Q: The target is a TfoX N-terminal domain-containing protein from Actinomycetes: MAYDEVLADRITERLAPRGVTAKKMFAGLTFLWQDNAMANLYDEGLMVRVGPDRMTDALARPGAKPVIMRGTPQNGWVLLDEEILDDDVLDYWLEWAFDVTCDLPPKKPRTKGTKTK

The starting binder is a nanobody, numbered sequentially along its chain: QWQLVESGGGLVQAGGSLRLSCTASGFTGRGPFIGWYRQTAGNEREWVAFIIGKRKILYADSVKGRFTISRDNAKNTVYLQMNSLKPEDTAVYYCAAFTLGSSGGSPRRQYWGQGTPVTVSS

In silico complex, binder last:
Amino acid sequence: MAYDEVLADRITERLAPRGVTAKKMFAGLTFLWQDNAMANLYDEGLMVRVGPDRMTDALARPGAKPVIMRGTPQNGWVLLDEEILDDDVLDYWLEWAFDVTCDLPPKKPRTKGTKTK
Amino acid sequence: QWQLVESGGGLVQAGGSLRLSCTASGFTGRGPFIGWYRQTAGNEREWVAFIIGKRKILYADSVKGRFTISRDNAKNTVYLQMNSLKPEDTAVYYCAAFTLGSSGGSPRRQYWGQGTPVTVSS
């Protein structure tokens, strides 16, 4: 399996009381607020949504790195190695991600019989 | 209300040492990051050494083995001991703290000192 289940439990304990849900994905675990992804946990570490407007600020924090997927930087996200995620650091980044994600409109999953625009 | 005041900067010859101090007042919130950035002319600030959480310490690769960060909680002071200084360490050094807000959904807060210049001559 591609992610640290102890870290996943630590994240779940912090976020579930706020109504954040989790979905298993191919190689990781995605945390969602009203169906908007706020964090993704996988073998490379924890990705958190920091928002495109705060990218320079977020990347200047100790231990934050760009998220690169198939050679493409993912704007609005940073990657955190598990080794830096003591409780206070985890809380700091999860608060950032939750705060940013709460400003997004709720996302509704599409179902069969897609509604008209 | 958090305030950070740096001291200890100055001019030093290569190979020398300096000890920077950062005294914090009003340090009552949860503060997962406290440490040092530096800024050279024409560049963005870069982190140098941080205390993360209760006891994790990170150093930038360029200073590992030469710089040591420490904290004296009784004095609310963070120190940066800089040994074996090189001309490349010439920069304005900033103390910084990043904290969580006091209520759920509260804004994260950033606190920066005024900066203390360090010049390392050849």

A: All structures and outcomes here are computed predictions, untested by experiment.

Q: With F98Y, does the binder become less sticky toward the target?

A: Yes, it is predicted to be less sticky. Phe98 in CDR3 rests against the target's Arg61 and Tyr92, whereas the mutant cannot be placed reliably. The site may have no room for the added hydroxyl. The starting design remains the current lead.

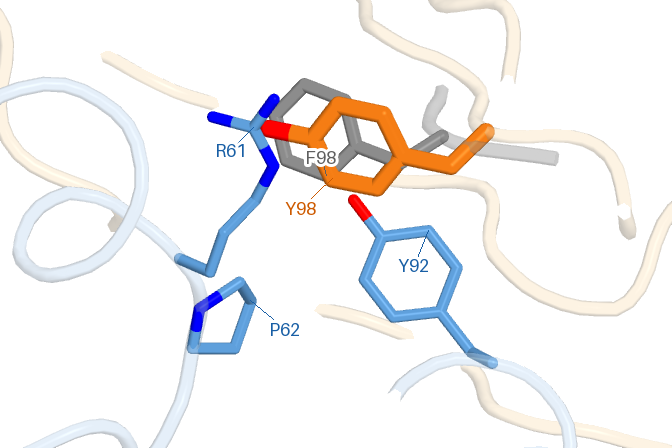
F98Y near target Arg61, Pro62 and Tyr92, with the old side chain gray, the new one orange and target residues blue. Dashes in these pictures mark polar contacts in a single prediction; only those that persist from model to model count as bonds in the text.

Q: Would F98W with L100N be a gain or a loss for binding?

A: A predicted loss. This enlarges the ring at 98 and makes a polar residue of CDR3's Leu100, which lies against target Asp91 and Tyr92. No dependable pose emerges, and either mutation could be responsible.

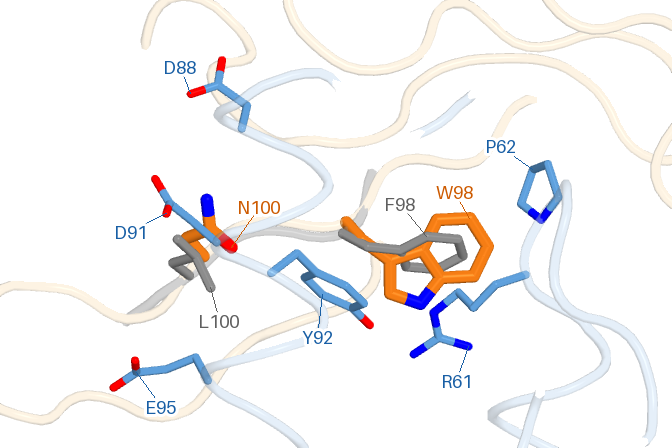
F98W and L100N near target Arg61, Asp91 and Tyr92.

Q: Should P32A be considered a gain-of-binding mutation?

A: Yes, it gains predicted binding and becomes the current lead. Pro32 in CDR1 touches target Asp88 and Tyr92; alanine keeps only Tyr92, and the binder's Gln110 loses its hydrogen bond to target Asp57. These contacts don't explain the gain.

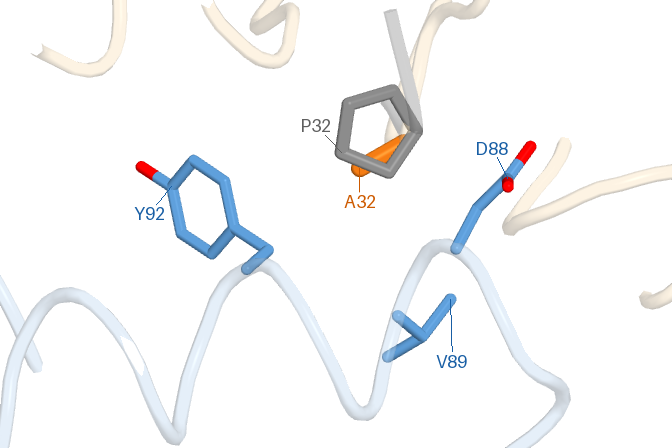
P32A beside target Asp88, Val89 and Tyr92.

Q: After A32W, F50I and L58M, how well does the nanobody bind?

A: Far less well, by prediction. In the current lead, Ala32 meets target Tyr92, while CDR2's Phe50 and Leu58 sit against target Pro62. The mutant has no clear binding mode; tryptophan may crowd the first site, or the reshaped CDR2 side chains may fit the second poorly.

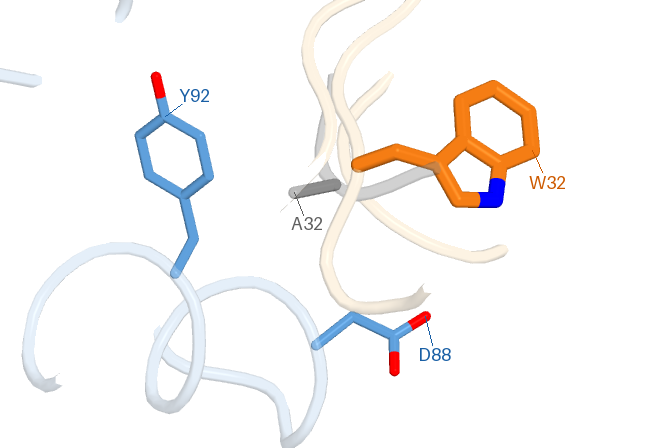
A32W laid onto the earlier design's pose, near target Asp88 and Tyr92.

Q: Do R30G, A32P and F33W make it less sticky?

A: Yes, far less sticky in the model. Glycine cannot make the salt bridges from CDR1's Arg30 to target Asp88 and Asp91, and tryptophan may be too large for Phe33's place against target Pro62, Tyr92 and Trp93. The mutant's own contacts are uncertain.

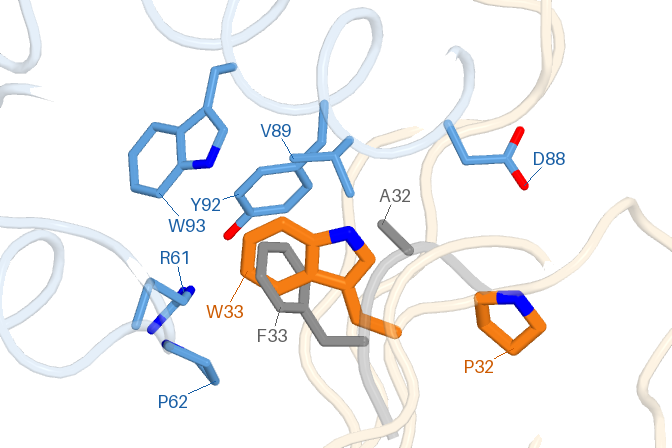
F33W and A32P near target Pro62, Tyr92 and Trp93.

Q: Would I52R with T99I be a gain or a loss?

A: A large predicted loss. Ile52 in CDR2 leans on target Val89, while Thr99 in CDR3 only grazes target Tyr92. Putting a charge at a hydrophobic contact is a plausible cause, but there is no trustworthy pose to support it.

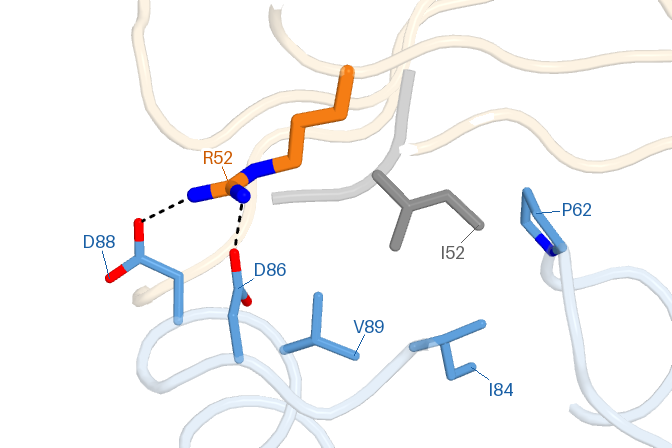
I52R near target Pro62, Ile84 and Val89.

Q: Does the R30V, G31K, F50M mutant gain binding?

A: No, it is expected to lose a great deal. It gives up Arg30's salt bridges and Phe50's ring against target Pro62, and adds a long side chain where Gly31 skims target Asp88. The model cannot settle on a complex, and the effects can't be separated.

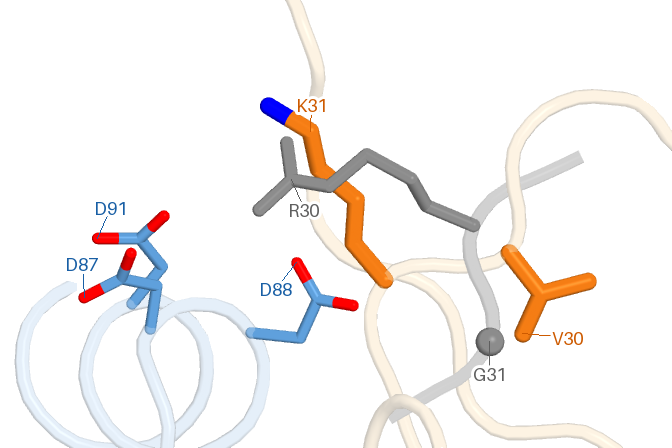
R30V and G31K near target Asp87, Asp88 and Asp91.

Q: How well does it bind after A32P and Q110D?

A: Better, by prediction, and this becomes the current lead. Gln110 in CDR3 hardly reaches target Asp57 and Arg61, but aspartate forms salt bridges with target Arg54 and Arg61 and a hydrogen bond to Tyr92. The restored Pro32 meets target Asp88, Val89 and Tyr92, and binder Phe33 also reaches that valine. Since only Q110D now differs from the start, it earns the credit over that design, probably through charge pairing.

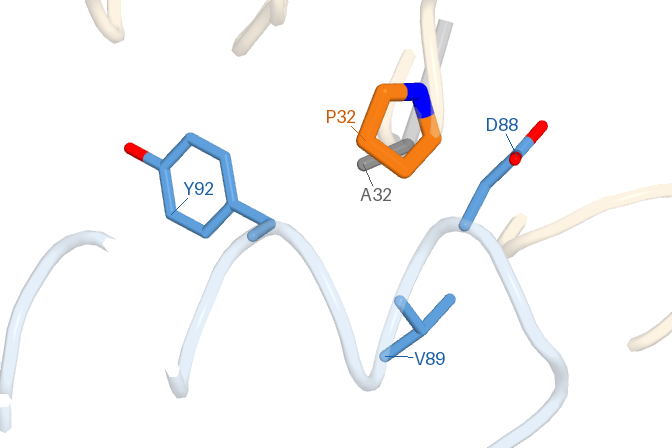
A32P beside target Asp88, Val89 and Tyr92.

Q: With F33Y and F50I, is the binder less sticky?

A: Yes, it is computed to be much less sticky. Yet Tyr33 adds hydrogen bonds to target Trp93 and the backbone of Pro62, and Ile50 still touches that proline. Elsewhere, binder Arg108 loses its salt bridge to target Asp99 and approaches the target's like-charged Arg61. The new bonds may come at the cost of the wider fit.

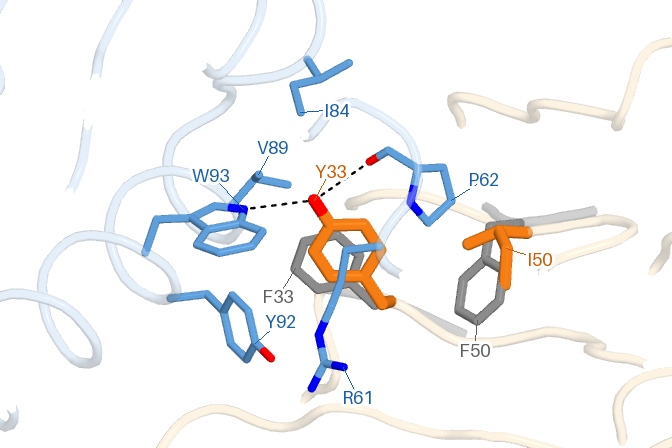
F33Y and F50I near target Pro62, Tyr92 and Trp93.

Q: Would T99D with L100I be a gain or a loss?

A: A large loss in the prediction. Both positions keep their contacts, but binder Arg30 loses its salt bridges to target Asp88 and Asp91. An extra negative charge near this acidic helix, or isoleucine's branching close to the backbone, may disturb the neighboring loop.

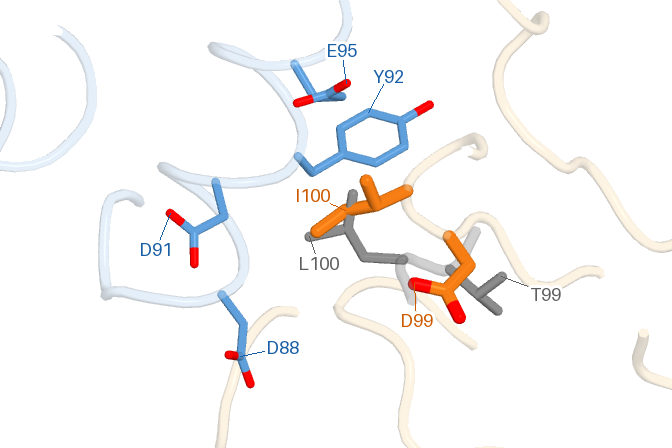
T99D and L100I near target Asp88, Asp91, Tyr92 and Glu95.

Q: Should P32H, F33L and F50W count as a gain-of-binding combination?

A: No, predicted binding falls sharply. The original CDR1 and CDR2 residues together cover target Pro62, Val89, Tyr92 and Trp93. Enlarging two while shrinking the other probably spoils the match in shape, though the mutant yields no reliable structure to inspect.

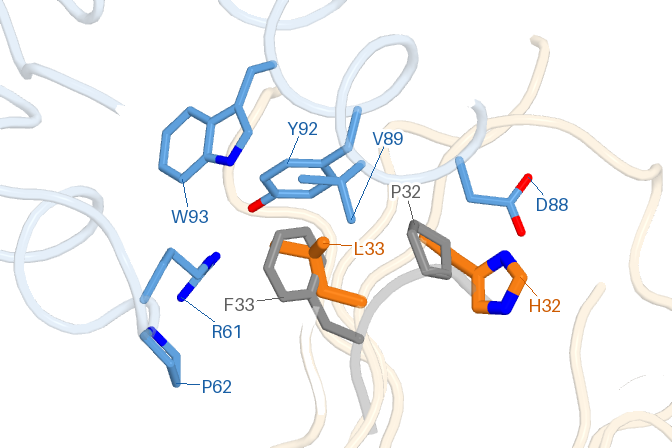
P32H and F33L near target Pro62, Val89, Tyr92 and Trp93.

Q: After L100F and R108Y, how well does it bind?

A: Much less well, the model suggests. Phe100 loses leucine's contact with target Asp91. Arg108 in CDR3 lies along target Tyr92, Glu95 and Trp96 and pairs with Asp99; tyrosine instead touches Arg54 and Asp99, without a salt bridge. Binder Phe33 and Ile52 also leave target Val89, so the new rings may displace the interface.

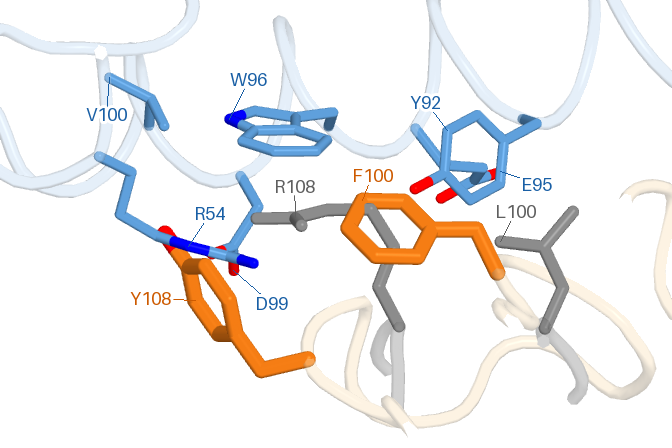
L100F and R108Y, with the old binder laid onto the new pose, near target Arg54, Tyr92 and Asp99.

Q: Is it less sticky with F98Q and S106G?

A: Yes, far less, as modelled. Ser106 in CDR3 only brushes target Glu95, so losing Phe98's ring against target Arg61 and Tyr92 is the likelier cause. As with the other replacements at 98, no convincing pose results.

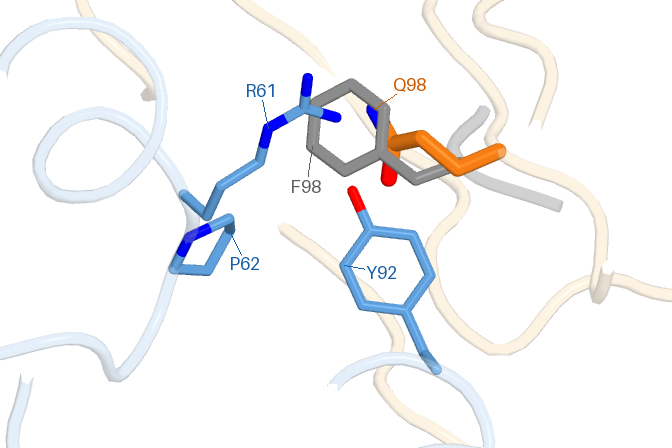
F98Q beside target Arg61, Pro62 and Tyr92.

Q: Would K56L, L100P and G105L be a gain or a loss?

A: A large computed loss. In CDR2, Leu56 trades lysine's salt bridge with target Glu83 for contact with Ile84. In CDR3, Pro100 loses target Glu95 and Leu105 finds no steady partner. Binder Arg30's salt bridges also disappear, perhaps because proline reshapes the adjacent loop.

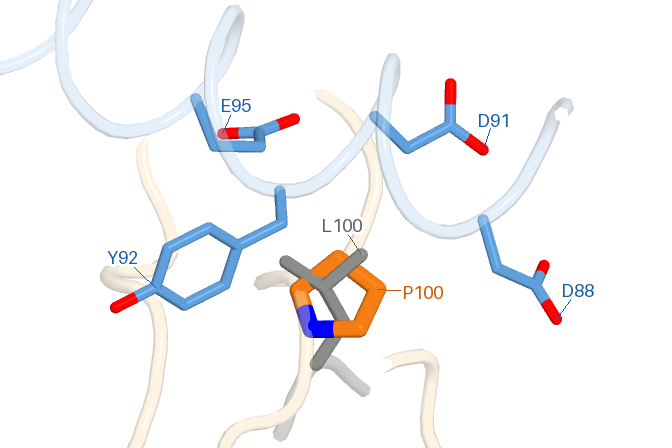
L100P near target Asp88, Asp91, Tyr92 and Glu95.

Q: Is L58K with R108F a gain-of-binding mutant?

A: No, it is predicted to bind far more weakly. Lys58 exchanges leucine's contact with target Pro62 for a salt bridge to Glu83. Phe108 keeps arginine's packing but not its bridge to target Asp99, and binder Asp110 loses its bridge to target Arg54. The new charge pair apparently cannot compensate.

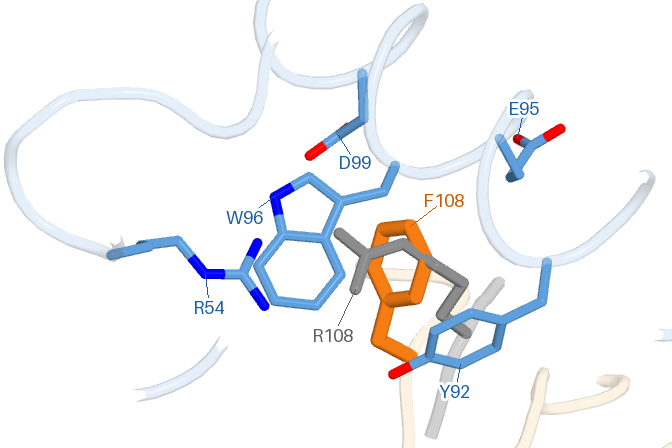
R108F near target Tyr92, Glu95, Trp96 and Asp99.

Q: How well does it bind after G105Y and R108E?

A: Far less well, according to the prediction. Tyr105 settles against target Glu95, which glycine scarcely reaches, but Glu108 holds no lasting contact, possibly repelled by target Glu95 and Asp99. Binder Asp110 also loses its bonds to target Arg54 and Tyr92.

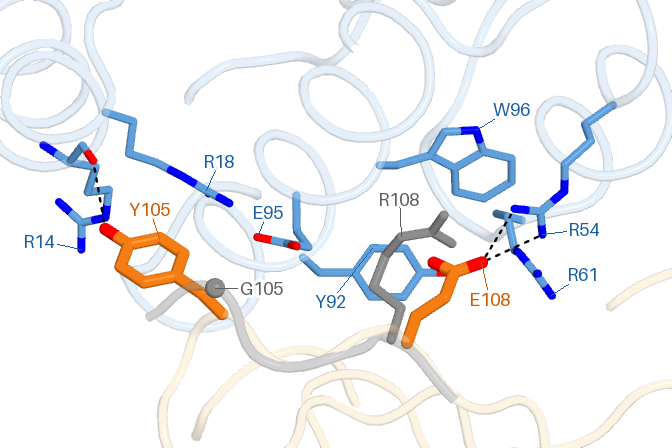
G105Y and R108E near target Arg54, Tyr92, Glu95 and Trp96.

Q: Do L100F and G105K leave it less sticky?

A: Yes, it is expected to be much less sticky. Phe100 keeps target Tyr92 but loses Asp91 and Glu95, Lys105 makes no stable contact, and binder Lys56 loses its salt bridge to target Glu83. A ring may suit position 100 poorly, though no mutant tests it alone.

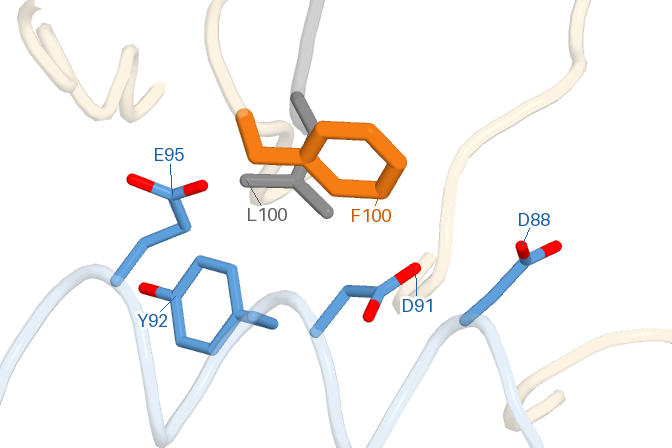
L100F near target Asp91, Tyr92 and Glu95.

Q: Would G105R, S106G and R108L be a gain or a loss?

A: A predicted gain, making this the current lead. Leu108 keeps the packing against target Tyr92, Glu95 and Trp96, giving up the Asp99 salt bridge but removing a positive charge near target Arg54. Gly106 makes a backbone hydrogen bond to target Glu95, and Arg105 rests on target Arg18 despite their like charges. Binder Asp110 loses its bonds to target Arg54 and Tyr92. Less repulsion at 108 and a more flexible loop may outweigh the losses, but no single mutation can be credited.

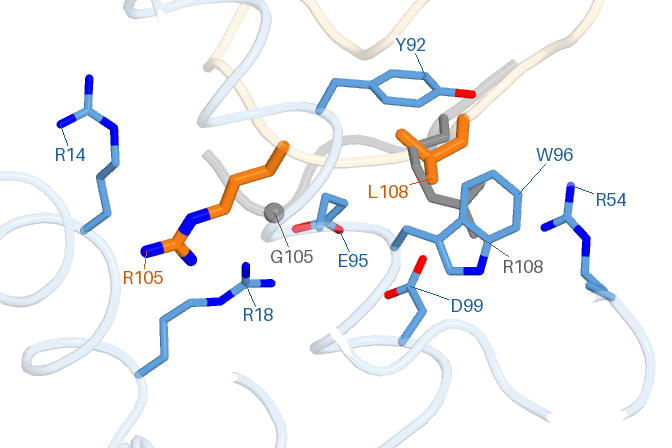
G105R and R108L near target Arg18, Arg54, Tyr92, Glu95 and Trp96.

Q: Which design is best overall?

A: That last mutant, predicted to bind far better than the start. It carries G105R, S106G, R108L and Q110D: QWQLVESGGGLVQAGGSLRLSCTASGFTGRGPFIGWYRQTAGNEREWVAFIIGKRKILYADSVKGRFTISRDNAKNTVYLQMNSLKPEDTAVYYCAAFTLGSSGRGPLRDYWGQGTPVTVSS

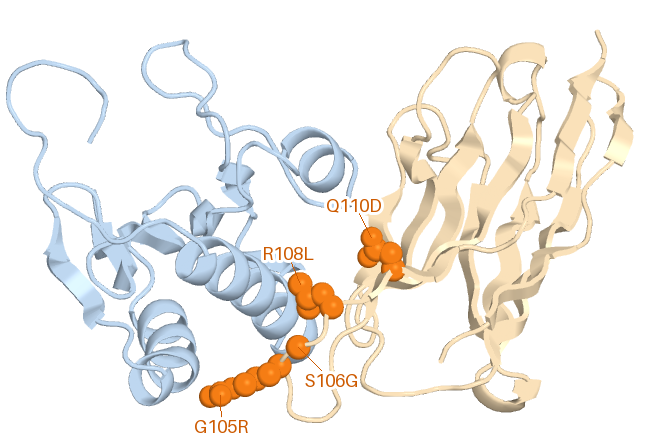
The final complex, with the target pale blue, the binder pale orange and side chains that differ from the start as orange spheres.

Q: What does this target want from a binder?

A: The predictions favor closely fitted hydrophobic side chains around target Pro62 and Tyr92: the binder's Phe33, Phe50 and Phe98, supported by Pro32, Trp47, Ile52 and Leu58, with Leu100 and Leu108 along the helix bearing target Tyr92. Around that core, they favor complementary charges: binder Arg30 facing target Asp88 and Asp91, binder Lys56 facing target Glu83, and binder Asp110 facing target Arg61.

They disfavor replacing Phe98, even with tyrosine. Less certainly, since these mutations come in groups, they disfavor resizing the other core residues, removing Arg30, and placing acids at binder positions 99 or 108. Added hydrogen bonds or salt bridges don't ensure better predicted binding, so judge each alongside what the rest of the interface loses.